A nanobody against a Flavobacterium protein of the nuclear transport factor 2 family

The target is a nuclear transport factor 2 family protein from Flavobacterium, possibly a single domain of it: MRKLFLVGLIFTCQMITAQQAEVQKVIEDFFVAFHAKDTIKMKDFCDDKMILKIIEENKNQVFTESFSDLLRSIGTTPEDIKFQENILSYDIKIDGKLASVWAPYEFYVNGKLSHKGVDVFQLFYDEKQWKIISLIYNIR

The starting binder is a nanobody (VHH): QVQLVESGGGLVRTGGSLRLSCAASGSTFRFNKFKWYRQAPGLQREWIATIYPNGSTDYASSVEGRFTGSRENEETVYLYLNNLEPEDTAVYYCEVELFLGGSDYWGQGTQVTVSS

Modelled complex:
């Protein structure tokens, strides 16, 4: 009885750790594609109808952008503009096919800090991979 | 901070043409996305065009085929208004949005009046 409960806890812990590592890797790979301006690979990590909303601390409104408009903006950015989003930490919560990620960030353009905030991701497990279905972030 | 100045508005007859200009200063991004809006008296502001960093454009259906947006450089865009109709009468505004939905900046607008 005690040994069977201990073995069950170890397997459950290993599954939770593996799921968290998978979720984090999807987000890391999404940002690799973003930094490379590879909009085709960015789409691979995302639901086609991904929610994208932005909150600016100095404005009393929520901005909404379509994922297709975001991809077009990235894909039309000239090569000499280098942007880098640095994720400072990942706080990942998983319940079944749902993942939620709280990820503080700093955003750089050509090596200069532009802004910072928190990326809030929501992901769905579609029986093959985790897909990003929502990104809501603030700008400070 | 970014400052925007629209210019080129005026009075024209139906079927006439105008070129609006939008000049941005103080931008740290030479490839910001620009948008054109218009607002007729008593109506809500209407999106009419987007000019992307590489100069490609999208238009509202109400103006497609008649209006052409172009990008002069990092800080200046144009809107060519052709085959104007009285319902095109409005104040025309340009907006610069920072990449990834950052702060937006608006000009004061330029009046376009189309007479019969």
């Amino acid at each position: 009885m005690r040994k069977l409960f201990l073995v069950g806890l170890i397997f459950t812990c290993q599954m939770i750790t593996a799921q968290q590592a998978e979720v984090q890797k999807v987000i890391e790979d999404f940002f690799v594609a973003f930094h490379a301006k590879d909009t085709i690979k960015m789409k691979d990590f995302c639901d086609d109808k991904m929610i994208l909303k932005i909150i600016e601390e100095n404005k009393n409104q929520v901005f909404t952008e379509s994922f297709s408009d975001l991809l077009r903006s990235i894909g039309t950015t000239p090569e000499d503009i280098k942007f880098q989003e640095n994720i400072l930490s990942y706080d990942i919560k998983i319940d079944g096919k749902l993942a939620s990620v709280w990820a503080p960030y700093e955003f750089y353009v050509n090596g200069k800090l532009s802004h910072k905030g928190v990326d809030v991701f929501q992901l769905f497990y579609d029986e093959k991979q985790w897909k990003i279905i929502s990104l809501i972030y603030n700008i400070r | 901070q970014v400052q925007l100045v629209e210019s080129g508005g005026g009075l024209v007859r139906t079927g006439g043409s105008l070129r609006l200009s939008c000049a941005a200063s103080g931008s740290t991004f030479r490839f910001n996305k620009f948008k054109w809006y218009r607002q007729a008296p008593g109506l809500q502001r209407e999106w009419i065009a987007t000019i992307y960093p590489n100069g490609s454009t999208d238009y509202a259906s109400s103006v497609e085929g008649r209006f052409t947006g172009s990008r002069e450089n990092e800080e200046t865009v144009y809107l060519y208004l052709n085959n104007l109709e009285p319902e095109d009468t409005a104040v025309y505004y340009c907006e610069v949005e920072l990449f990834l939905g950052g702060s937006d900046y608006w000009g004061q607008g330029t009046q376009v009046t189309v007479s019969s």

The site combines a helical face (Asp69, Leu70, Arg72, Ser73, Thr76) with neighbouring strands that carry aromatic residues (Phe83, Phe107, Tyr137) and acidic ones (Glu56, Glu65). The nanobody approaches it with all three CDR loops, and residues are numbered sequentially along each chain, not by an antibody scheme. All structures and changes in binding are computed predictions, not laboratory measurements. Each variant is made from and compared with the reference, the best design up to that point.

Phe31→His, in CDR1, is predicted to weaken binding. The phenylalanine rests against Ile81 in a target loop, whereas the histidine variant cannot be placed reliably on the target. A smaller, more polar ring is probably a poorer partner for isoleucine.

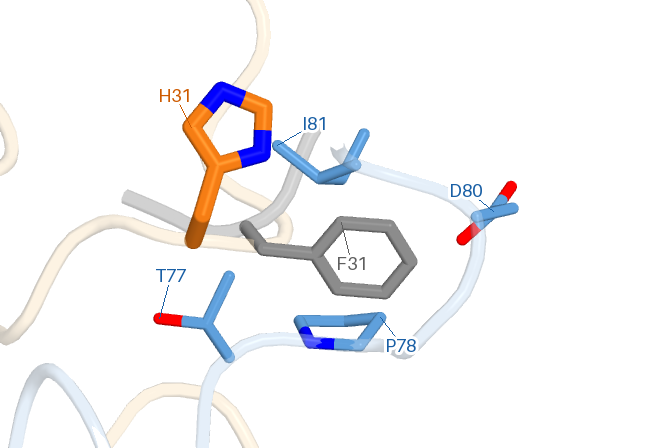
Phe31→His near target Pro78 and Ile81, with the old side chain in gray, the new one in orange and target residues in blue. Only one of the repeated predictions is pictured each time, with dashes for its possible hydrogen bonds; some don't hold up in repeat predictions, and the text doesn't count them.

With Leu100→Asn, in CDR3, predicted affinity is lower. The leucine packs against target Phe34, Leu70 and Phe107, and its backbone hydrogen-bonds to Tyr137. Asparagine is similar in size but brings a polar amide to these nonpolar neighbours, which may be why no convincing complex emerges.

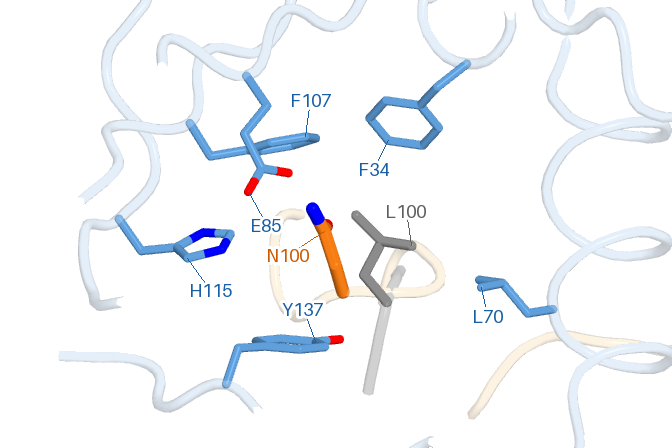
Leu100→Asn with target Phe34, Leu70, Phe107 and Tyr137.

Leu100→Arg is also predicted to be deleterious. The binding mode becomes uncertain, plausibly because burying a long, charged side chain in leucine's hydrophobic pocket is costly.

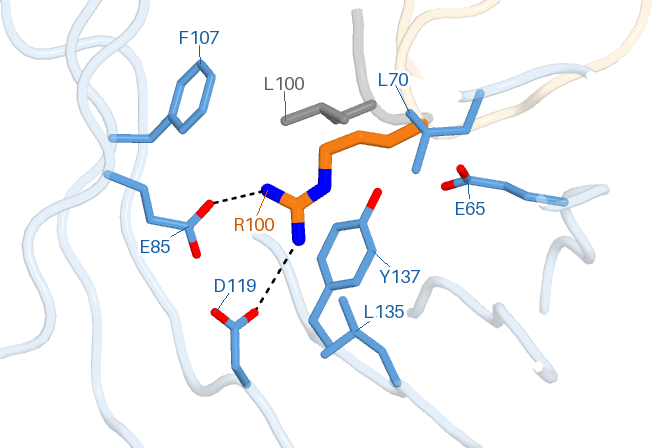
Leu100→Arg with target Leu70, Glu85, Phe107 and Tyr137.

Arg30→Lys, in CDR1, is predicted to be neutral. The positive charge is preserved, and neither side chain makes a persistent contact with the target.

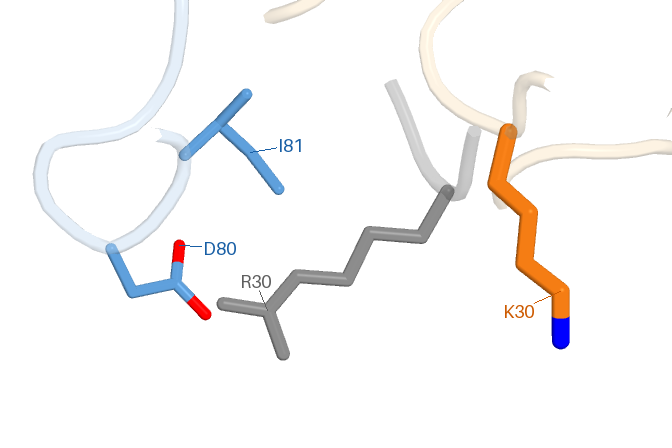
Arg30→Lys beside target Asp80 and Ile81.

Pro53→Leu, in CDR2, is inferior by the score. Proline lies against Thr76 of the target helix, and with leucine the model finds no dependable arrangement. The compact ring may both fit the helix surface and hold the loop in shape.

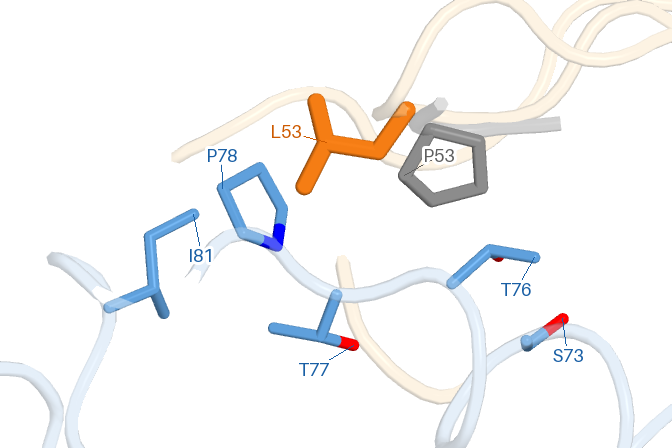
Pro53→Leu near target Ser73, Thr76 and Thr77.

With Leu100→Ser, the modelled interface deteriorates. The variant has no well-defined pose, and serine is presumably too small and polar to replace leucine against Phe34, Leu70 and Phe107. Three polar replacements of very different sizes thus point to a need for hydrophobic packing here.

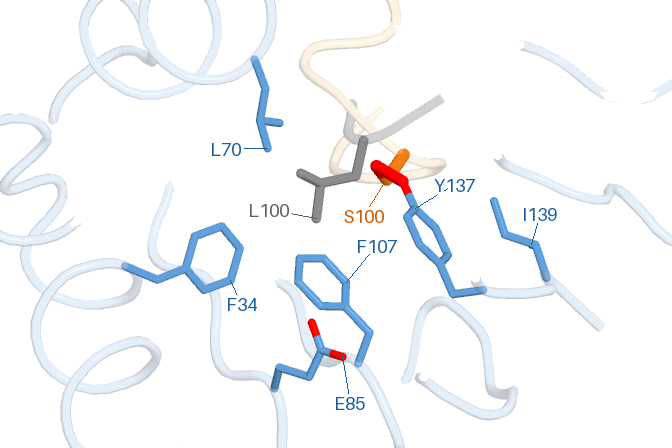
Leu100→Ser with target Phe34, Leu70 and Phe107.

Arg30→His leaves predicted affinity about the same. Histidine packs against target Val109, where arginine has no lasting partner, but the added contact brings no evident benefit.

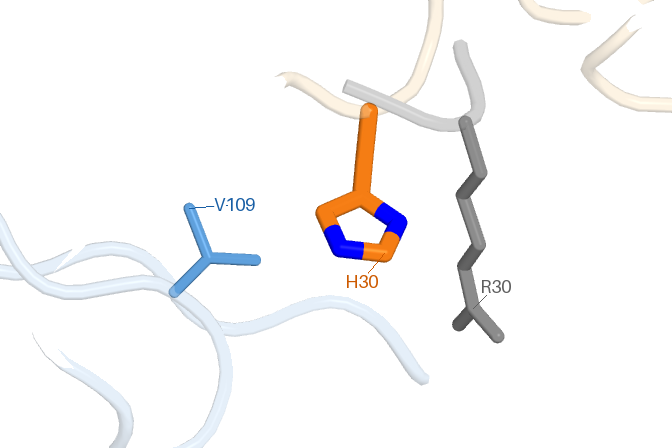
Arg30→His beside target Val109, with the old binder laid onto the new pose.

Gly101→Pro, in CDR3, is predicted to be neutral. Glycine grazes target Ile54, Phe63, Glu65, Tyr137 and Ile139, while proline brushes only Ile54 and Tyr137. Elsewhere, binder Arg30 gains packing on Ile81 and binder Glu97 approaches the like-charged Glu65, changes that may offset each other. The starting design remains the reference.

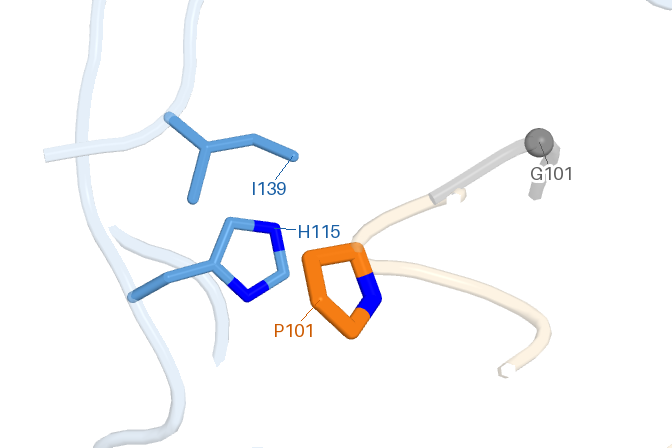
Gly101→Pro near target His115 and Ile139, with the old binder laid onto the new pose.

Next along the loop, Gly102→Asp is predicted to weaken binding. The glycine lightly touches target Glu56 and Ile139, and the aspartate variant yields no trustworthy complex. Repulsion from Glu56 is one possible cause, and the loss of glycine's backbone freedom is another.

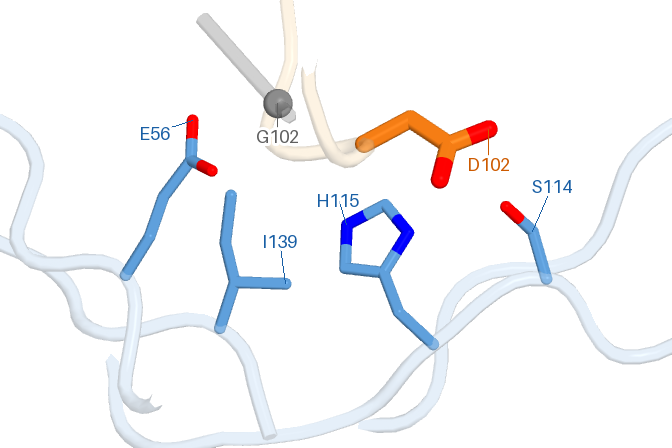
Gly102→Asp with target Glu56, His115 and Ile139.

Predicted affinity is lower with Tyr52→Thr, in CDR2. Tyrosine hydrogen-bonds to Asp69 and packs against Arg72 on the target helix. Threonine keeps a hydroxyl but probably lacks the reach for either role, and its variant is not docked with confidence.

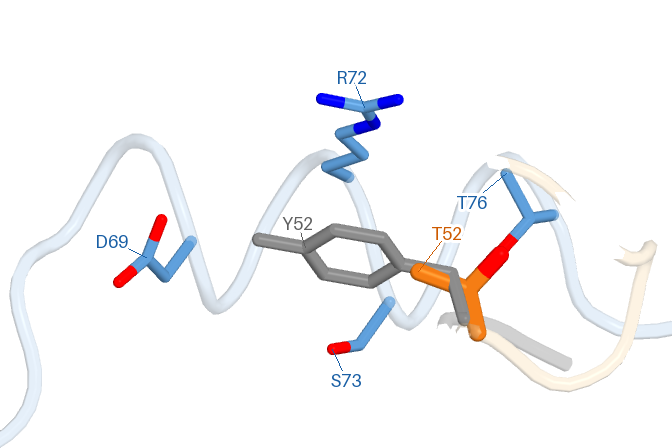
Tyr52→Thr, laid onto the earlier design's pose, with target Asp69 and Arg72.

Tyr52→Val is likewise inferior by the score. Again the pose is unresolved. Since a short side chain fares poorly whether polar or nonpolar, the length and broad ring of tyrosine seem to matter.

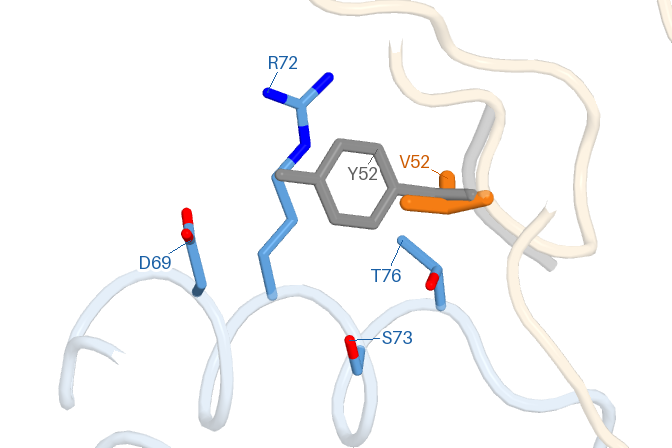
Tyr52→Val, laid onto the earlier design's pose, with target Asp69 and Arg72.

Asn32→Asp, in CDR1, is predicted to strengthen binding. Asparagine has no steady partner, whereas aspartate hydrogen-bonds to target Ser73. The surrounding contacts shift too: binder Phe29 gains packing on Ile139, and Arg30 takes over from Phe31 against Ile81. A carboxylate is a strong acceptor for a serine hydroxyl, and this bond and the repacking appear to outweigh having both Asp32 and binder Glu97 near target Glu65. This variant becomes the reference.

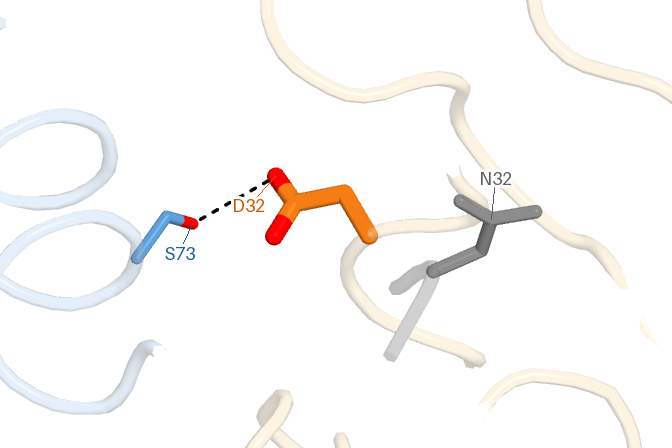
Asn32→Asp beside target Ser73.

With Phe29→Arg, also in CDR1, the modelled interface improves. In the reference, phenylalanine packs on target His115 and Ile139. Arginine keeps the Ile139 contact and adds a salt bridge to Glu56, so its long chain and charged tip seem well matched to a nonpolar surface bordered by an acid. Binder Lys33 loses a hydrogen bond to Ser73 and Glu97 loses its packing on Phe63, apparently at lesser cost. Arg29 is carried forward with Asp32.

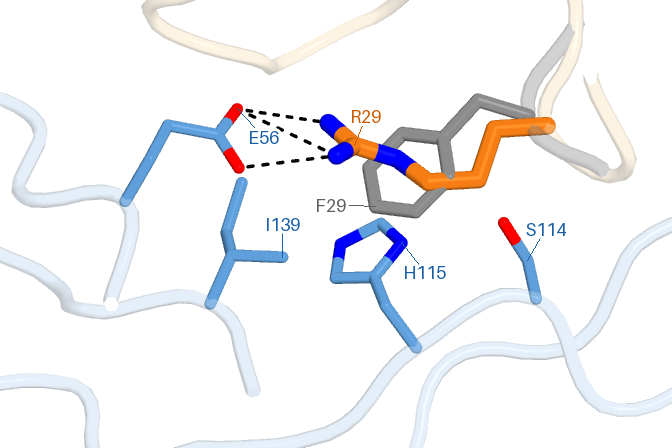
Phe29→Arg with target Glu56, His115 and Ile139.

Gly101→Phe is predicted to be deleterious. Glycine only skims target Ile54, Glu56, Tyr137 and Ile139, while the new ring packs on His115 and Ile139. The contacts alone do not explain the outcome. Given that proline is tolerated in the starting design, bulk is the likelier problem, perhaps because the ring competes with binder Arg29 for room at Ile139.

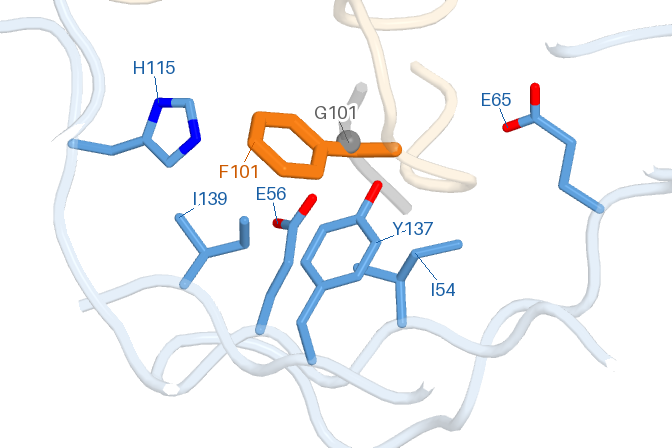
Gly101→Phe with target Ile54, His115, Tyr137 and Ile139.

Gly102→Ile is inferior by the score. Isoleucine retains glycine's backbone hydrogen bond to target Glu56 and adds packing on Ile54 and Phe63, while binder Lys33 regains its bond to Ser73. These gains give no account of the result. As aspartate is also unfavorable here, the loop may need glycine's small size or flexibility.

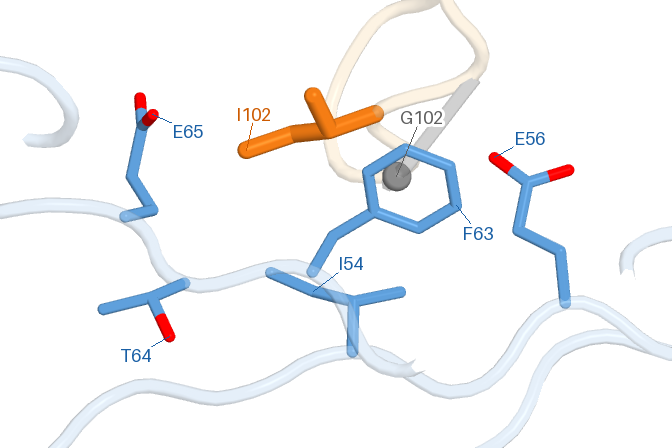
Gly102→Ile with target Ile54, Glu56 and Phe63.

Phe31→Tyr makes no appreciable difference to predicted affinity. Position 31 no longer contacts the target consistently in this reference, and the added hydroxyl finds no partner there either.

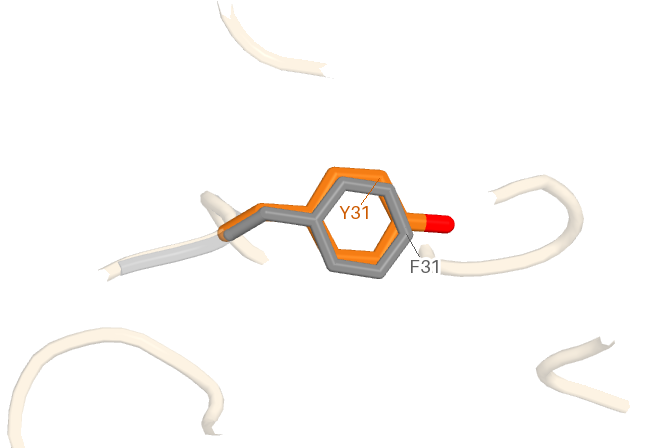
Phe31→Tyr, with no target residue close enough to be drawn.

Phe99→Leu, in CDR3, is predicted to be beneficial. Phenylalanine packs on target Ser73, Phe83 and Phe107, and leucine keeps the two aromatic partners while giving up Ser73. Binder Arg29 gains contact with Ser114, and the hydrogen bond from Tyr52 to Asp69, present in the starting design, returns. The smaller hydrophobic side chain may let the other loops settle more closely. This variant becomes the reference.

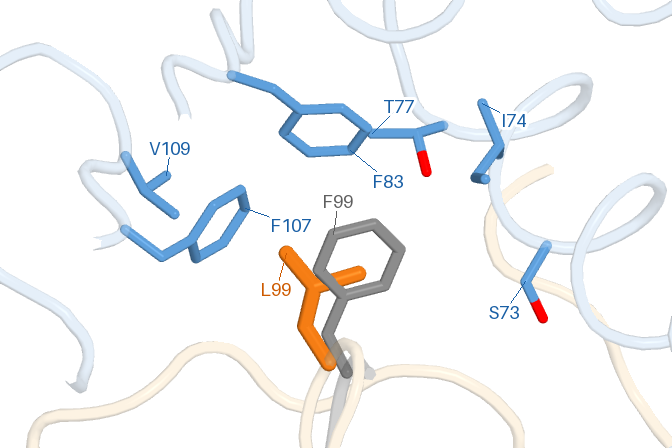
Phe99→Leu with target Ser73, Phe83 and Phe107.

The best design overall carries Phe29→Arg/Asn32→Asp/Phe99→Leu. It has a confidently modelled interface and is far superior to the starting design by the score.

Its sequence is: QVQLVESGGGLVRTGGSLRLSCAASGSTRRFDKFKWYRQAPGLQREWIATIYPNGSTDYASSVEGRFTGSRENEETVYLYLNNLEPEDTAVYYCEVELLLGGSDYWGQGTQVTVSS

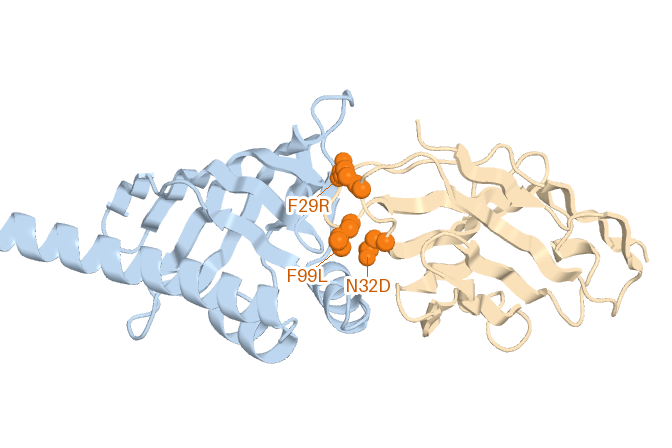
The whole final complex, with the target in pale blue, the binder in pale orange and the side chains that differ from the start as orange spheres.

For this target, the predictions favor a hydrophobic CDR3 anchor surrounded by well-placed polar contacts. Leu100 lies against target Phe34 and Phe107 with its backbone bonded to Tyr137, and leucine is preferred to phenylalanine at position 99, against Phe83 and Phe107. Along the target helix, the model favors the long aromatic Tyr52 at Asp69 and Arg72, the compact Pro53 at Thr76, and the carboxylate of Asp32 at Ser73. A long, positive side chain at position 29 reaches Glu56 while covering Ile139. The salt bridges from binder Lys33 to Glu65 and from Asp58 to Arg72 are present in both the starting and final designs, but are not tested by replacement.

The predictions disfavor polar or charged residues at position 100, short side chains at 52, leucine at 53, a bulky ring at 101, and giving up Gly102 for aspartate or isoleucine. Position 30 accepts lysine or histidine in the starting design. At position 31, histidine is unfavorable while the residue faces Ile81, and tyrosine is tolerated once it no longer does. Added packing alone, as at positions 30, 101 and 102, is not enough to raise predicted affinity.